User: The target is the replicative helicase loader DnaC.

Target sequence: MLELFNLSFIPRAENVVFIGASGVGKTHLSMALGYKAIMNNIKTKFITAADLMLQLSLAYQQGKLKNYMQRVVLAPKLLIIDEIGYLPFGREEANLFFNVIAKRYEKGSTILTSNLPFSQWSKSFADDVTLTAAMLDRLLHHCHVVQISGESYRLKDKKRVGIQPQIES

Starting binder: HDEKIRLRKFVITDPKGNRVVIYVVTDLDGNEWMRILMYYGAEMSDDEVDIAADNLLRDFLSLLGYSDEEINDAFAGMTVRYIILPQ

Predicted starting complex, target first:
């Protein structure tokens, strides 16, 4: 945690993903990093995934997508996208989101927050396994993953299911 | 063959007990193509951290298209270093 707050991931264009259940402080930590970045004169944008998709879709319909991407998506050195997976994307929205991740690849740092484990992200991206894999390949290439407050559901499941024996052959 | 991957794992513990688990993924020639840092708080046990981190990497490799056999082979050959940072 302290390593992230020195902000060294930003000049390296590395990404951060906060994973955890609702109410465990993911948004608070992402905002704290954003606040620290602003105090260090780093151009920073905060937006929910839902609002980003709405604005991208409107810009696309208006023939202004390129301008919107340049001014809003690409200009910040740090882009914080909150609540990935709260509302699943349609196929067009999933493609627009992929374009955001891909165009920022190696050029700017993105912080994502989500209450969905990565194994479920294809369901949030129109069940397109190929698109999800391509997006994750760019997102995770140089990435910091933070699982907050016992988000290891596999370990929790073992503790709860420890009454029932595990059969392995 | 040369399409197989090799895993190197580092577990770094700070003075407060927080951990960073780092995976470096290379081809068999040592060319790195993925580096992931996973952060875990001091409240988790060492076993909890190792299980959570390894399972998350398995999920990533599966989503990237590797078979269970390829993933198991990579983990069977994985090296691990544990590093404790001084105060």
């Amino acid at each position: 945690m302290l390593e992230l707050f020195n902000l060294s991931f930003i000049p390296r264009a590395e990404n951060v993903v906060f994973i955890g259940a609702s109410g465990v402080g993911k948004t608070h930590l992402s905002m704290a990093l954003g606040y620290k970045a602003i105090m260090n004169n780093i151009k920073t944008k905060f937006i929910t995934a839902a609002d980003l998709m709405l604005q991208l879709s409107l810009a696309y319909q208006q023939g202004k997508l390129k301008n919107y991407m340049q001014r809003v998506v690409l200009a910040p050195k740090l882009l914080i996208i909150d609540e990935i997976g709260y509302l699943p994307f349609g196929r067009e929205e999933a493609n627009l989101f992929f374009n955001v991740i891909a165009k920022r690849y190696e050029k700017g740092s993105t912080i994502l927050t989500s209450n969905l484990p990565f194994s479920q992200w294809s369901k949030s991206f129109a069940d397109d396994v190929t698109l999800t894999a391509a997006m994750l390949d760019r997102l995770l290439h140089h990435c910091h993953v933070v699982q907050i407050s016992g988000e290891s559901y596999r370990l929790k499941d073992k503790k709860r299911v420890g009454i029932q024996p595990q059969i392995e052959s | 063959h040369d399409e197989k991957i090799r895993l190197r794992k580092f577990v770094i513990t700070d003075p407060k007990g927080n951990r960073v688990v780092i995976y470096v993924v290379t081809d068999l020639d040592g060319n790195e193509w993925m580096r992931i840092l996973m952060y875990y708080g001091a409240e988790m046990s060492d076993d909890e951290v190792d299980i959570a981190a390894d399972n998350l990497l398995r999920d990533f490799l599966s989503l990237l298209g590797y078979s269970d056999e390829e993933i198991n082979d990579a983990f069977a050959g994985m090296t691990v270093r544990y590093i404790i940072l001084p105060q």

Expert: All structures and binding changes here are computed predictions, unconfirmed by measurement.

User: Does replacing binder residues with Tyr40Leu and Glu48Tyr improve or worsen binding?

Expert: The pair is predicted to worsen it greatly, so the starting binder remains the reference, the best design so far. Binder Tyr40, on the third strand, rests against and hydrogen-bonds to target Gln147, while Glu48, on the first helix, has no steady partner. The variant cannot be placed reliably. Losing the tyrosine may be the cause, but neither replacement is isolated.

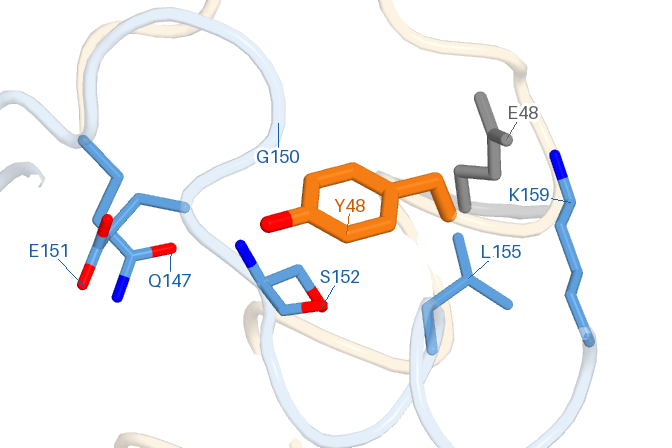
Glu48Tyr is overlaid on the earlier pose near target Gln147, Glu151 and Leu155, with the old side chain gray, the new one orange and target residues blue. Each close-up shows one of several predicted models, with close polar atoms joined by dashes; some don't hold up in repeat predictions, and the text doesn't count them.

User: Were the binder to carry Met34Asn, Ala52Ser and Leu63Gln, how would it fare?

Expert: Likely worse than the reference, with no dependable pose. Binder Met34 grazes target Leu140 and His141, Ala52 grazes target Gln147, and Leu63 lies against target Phe118 and Leu136. All three become more polar, which may weaken nonpolar packing.

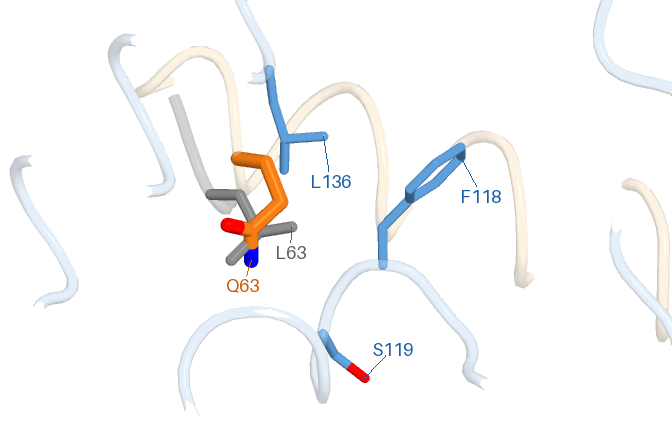
Leu63Gln is shown with target Phe118, Ser119 and Leu136.

User: Is Leu56Tyr deleterious to binding?

Expert: Yes, severely so in the prediction. Leu56, on the binder's helix, sits against target Gln147. The larger aromatic ring may not fit there, though the variant's placement is too uncertain to tell.

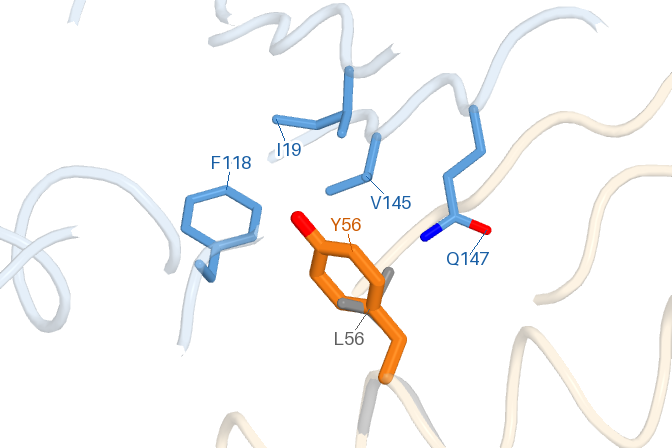
Leu56Tyr is overlaid on the earlier pose beside target Ile19, Phe118, Val145 and Gln147.

User: Can you tell me whether Tyr39Met improves or worsens binding?

Expert: It is expected to worsen it sharply. Binder Tyr39, on the third strand, touches target Met1, Leu4, His144 and Val146, hydrogen-bonds to His144 and pairs with the backbone of Val145. Methionine lacks both the ring and the hydroxyl, which may explain why no clear pose emerges.

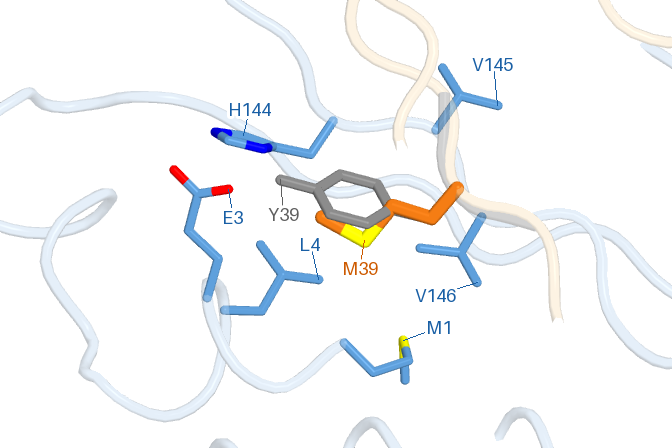
Tyr39Met is overlaid on the earlier pose among target Met1, Leu4, His144 and Val146.

User: How would the binder fare with Leu63Asn?

Expert: Likely far worse than the reference, and without a settled pose. Binder Leu63 covers target Phe118 and Leu136. As with glutamine earlier, a polar amide probably suits this hydrophobic patch poorly.

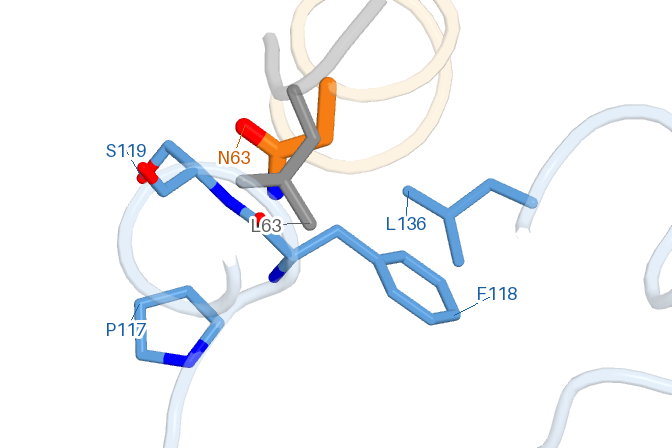
Leu63Asn is shown with target Pro117, Phe118, Ser119 and Leu136.

User: Is Met44His deleterious?

Expert: Yes, it is predicted to be very harmful, leaving no reliable placement. Met44 lies in a binder loop with no consistent target contact, so the contacts do not explain this result.

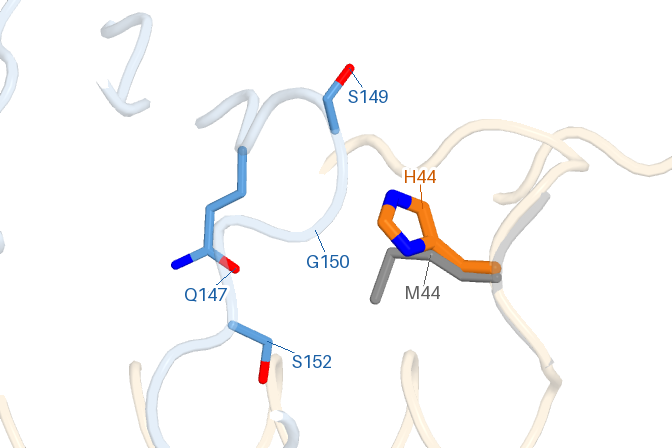
Met44His is overlaid on the earlier pose near target Gln147, Ser149 and Ser152.

User: Does Met34Phe help or hurt?

Expert: It hurts predicted binding badly. Met34, on the binder's third strand, only brushes target Leu140 and His141. A rigid, bulky phenyl ring may be hard to accommodate there, but there is no trustworthy pose to show it.

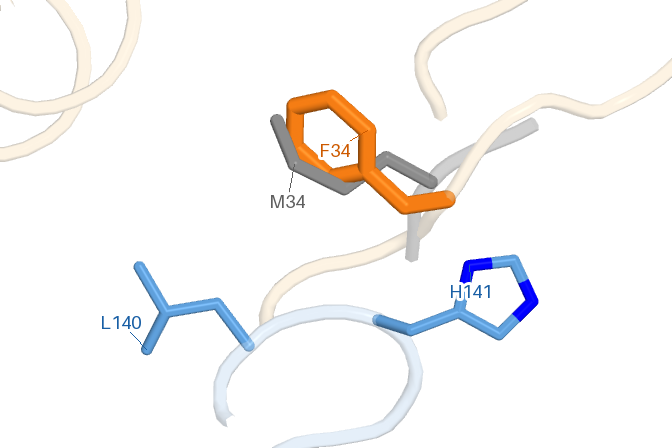
Met34Phe is overlaid on the earlier pose beside target Leu140 and His141.

User: With Leu63Ala, how would the binder compare?

Expert: Likely better, and this variant replaces the starting binder as the reference. Binder Ala63 keeps contact with target Phe118 but leaves Leu136. The pose shifts, and binder Asp59 now meets target Pro117 and Phe118, hydrogen-bonding to the latter's backbone. A small side chain with no polar group seems to let the helix settle differently.

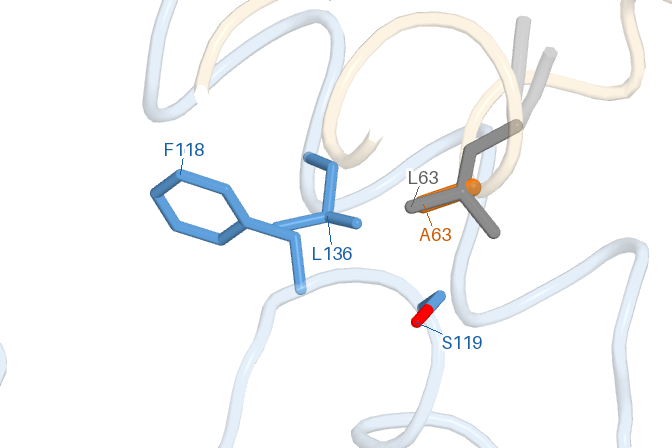
Leu63Ala is shown with target Phe118, Ser119 and Leu136.

User: Is combining Asp59Val, Phe60His and Ala63Trp deleterious?

Expert: Yes, the computed loss is large, and the pose becomes uncertain. In the reference, binder Asp59 hydrogen-bonds to target Ser119 and the backbones of Phe118 and Ser119, which valine's side chain cannot do. Binder Phe60 nestles against target Phe118, Leu136 and Leu140, where histidine would add polarity, and Trp63 may crowd the same surface. Any of these could contribute.

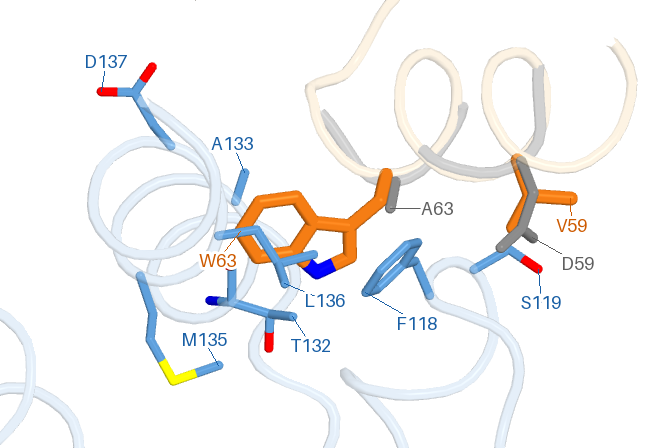
Ala63Trp and Asp59Val are overlaid on the earlier pose near target Phe118, Ser119 and Leu136.

User: Do Trp33Lys and Met34His improve or worsen binding?

Expert: They improve predicted binding greatly, and both are carried forward. Binder Met34 leans on target Leu140 and His141, whereas His34 touches target Asp137 and Leu140, hydrogen-bonding to the aspartate and the leucine's backbone. Binder position 33 keeps its backbone hydrogen bond with target His141. Nearby, binder Glu32 gains a hydrogen bond to target His142, and binder Ile36 reaches target Leu140. Histidine's ring nitrogens offer a plausible explanation, but this step does not separate the replacements.

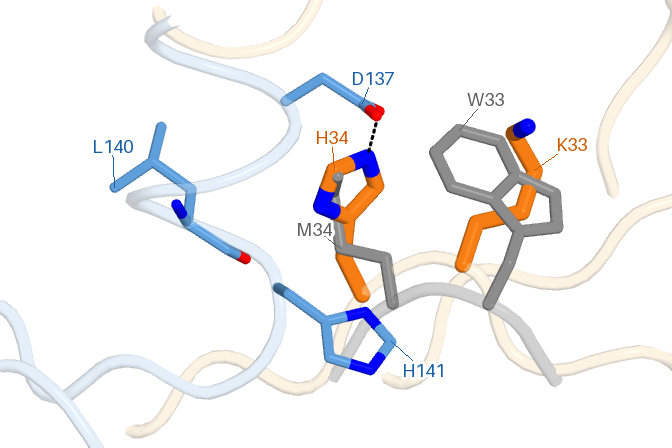
Met34His and Trp33Lys are shown with target Asp137, Leu140 and His141.

User: Were the binder to carry Ile36Val and Phe60Ile, how would it fare?

Expert: Likely better, making this the new reference. Binder position 36 trades target Leu140 for Val145, while Ile60 retains phenylalanine's contacts with target Phe118 and Leu140. Smaller hydrophobic side chains may fit more comfortably, though the contacts give no clear reason.

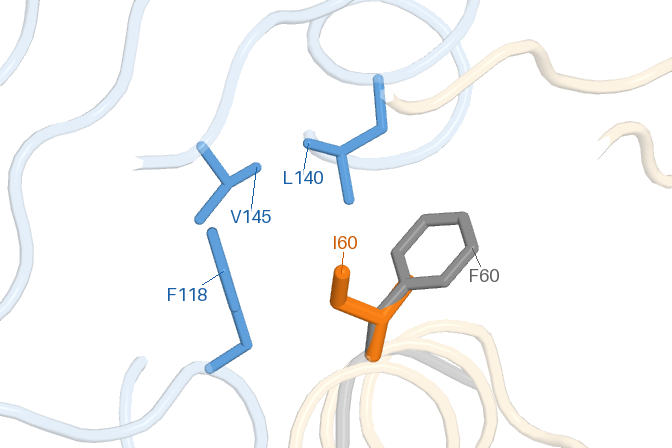
Phe60Ile is shown with target Phe118, Leu140 and Val145.

User: Are Val36Ile, Leu37Tyr and Ala63Gly deleterious together?

Expert: No, they are predicted to be advantageous, and all enter the reference. The binder's restored Ile36 touches both target Leu140 and Val145. Tyr37, like leucine, pairs with the backbone of target Cys143 and Val145 and rests on His144, and binder Arg35 gains contact with target His142. On the binder's helix, Gly63 only skims target Phe118 and its surroundings, Leu56 leaves target Phe118, and Ile60 leaves target Leu140. Better strand packing may outweigh those losses, but no single replacement can take the credit.

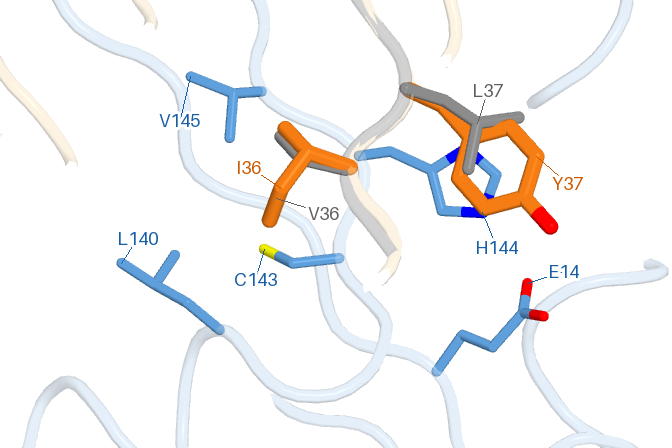
Leu37Tyr and Val36Ile are shown with target Leu140, Cys143, His144 and Val145.

User: Do Lys33Leu, Tyr37Arg and Gly63Ala improve or worsen binding?

Expert: Neither; the prediction looks neutral, so the reference stays. Binder positions 33 and 37 keep their backbone bonds. Arg37 adds a salt bridge to target Glu3, which also hydrogen-bonds to binder Tyr39. The helix regains the contacts lost in the previous step, while binder Ile36 loses target Leu140. Extra contacts need not mean a net gain.

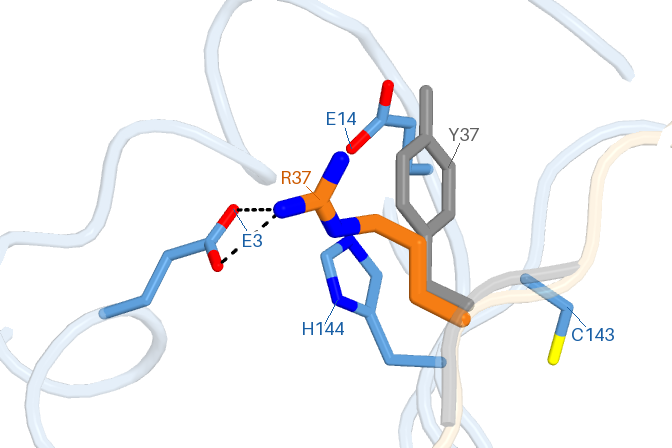
Tyr37Arg is shown with target Glu3, Glu14, Cys143 and His144.

User: How would a binder with His34Leu, Tyr37Phe and Leu56Arg fare?

Expert: Likely far worse than the reference. Binder Leu34 still touches target Leu140 but loses histidine's hydrogen bonds and its contact with target Asp137. Where binder Leu56 meets target Val145, arginine also reaches Ile19 and Phe118 and hydrogen-bonds to Gln147, bringing a charge among nonpolar groups. Binder Phe37 preserves tyrosine's contacts, so the other two replacements are the likelier causes.

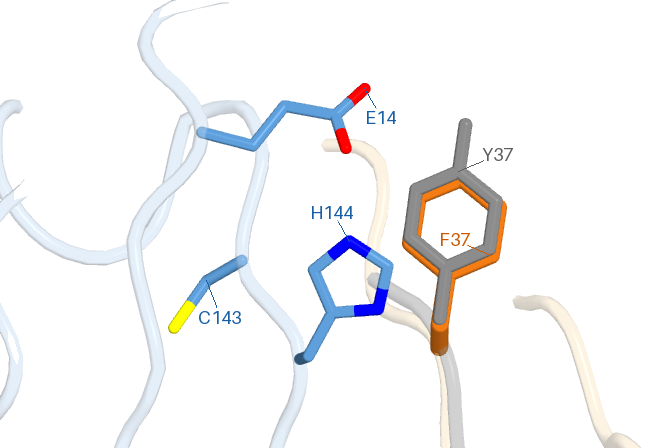
Tyr37Phe is shown with target Glu14, Cys143 and His144.

User: Is Tyr37Pro deleterious?

Expert: No, it is computed to be about neutral, and it is not carried forward. Proline has no backbone amide hydrogen, and the bond to target Cys143 disappears, but the bond to Val145 and the contact with His144 persist. Those appear to suffice.

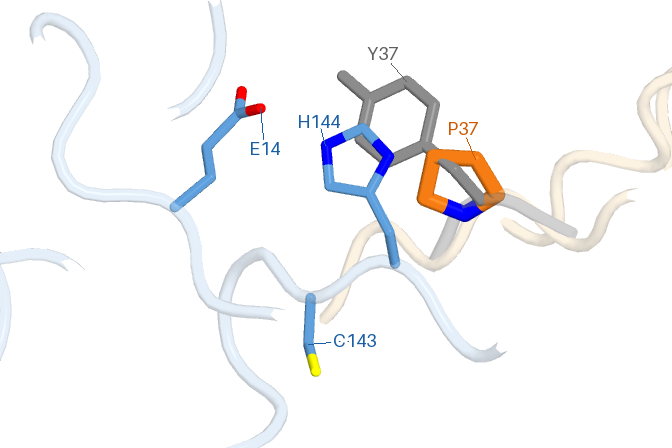
Tyr37Pro is shown with target Glu14, Cys143 and His144.

User: Do Arg8Gln, Tyr37Phe and Arg81Glu improve or worsen binding?

Expert: Neither; modelled binding is about the same, and the reference stands. Binder positions 8 and 81, on the first and fourth strands, have no steady target contact before or after. Phe37 keeps the backbone pairing and still lies on target His144, suggesting that tyrosine's hydroxyl is dispensable.

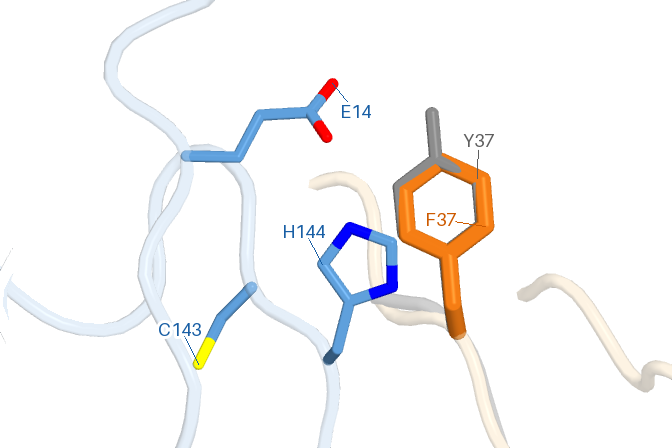
Tyr37Phe is shown beside target Glu14, Cys143 and His144.

User: Which design ranks best overall, and what does this target want from a binder?

Expert: The best carries Trp33Lys, Met34His, Leu37Tyr, Phe60Ile and Leu63Gly, and is predicted to bind far better than the start.

Its sequence: HDEKIRLRKFVITDPKGNRVVIYVVTDLDGNEKHRIYMYYGAEMSDDEVDIAADNLLRDILSGLGYSDEEINDAFAGMTVRYIILPQ

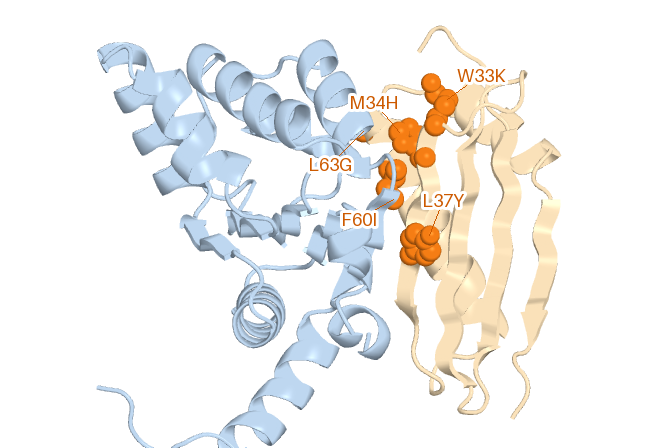
The whole final complex is shown with the target pale blue, the binder pale orange and side chains that differ from the start as orange spheres.

The predictions favor a binder strand that pairs, through positions 33, 35 and 37, with the target's backbone from His141 to Val145. The side chains at 33 and 37 appear fairly free to vary. Along that strand, the favored design has histidine at 34 to hydrogen-bond with target Asp137 and Leu140, a branched hydrophobic residue at 36, and tyrosine at 39 against target His144.

On the binder's helix, they favor medium-sized hydrophobic residues at 56, 60 and 64 over target Val145, Phe118 and Leu136, aspartate at 59 to bond with target Phe118 and Ser119, and alanine or glycine at 63.

They disfavor phenylalanine at binder position 34, methionine at 39, histidine at 44, tyrosine at 56 and asparagine at 63. Leucine at 34 or 40, arginine at 56, valine at 59, histidine at 60 and glutamine or tryptophan at 63 also look risky, though that evidence comes only from combined replacements.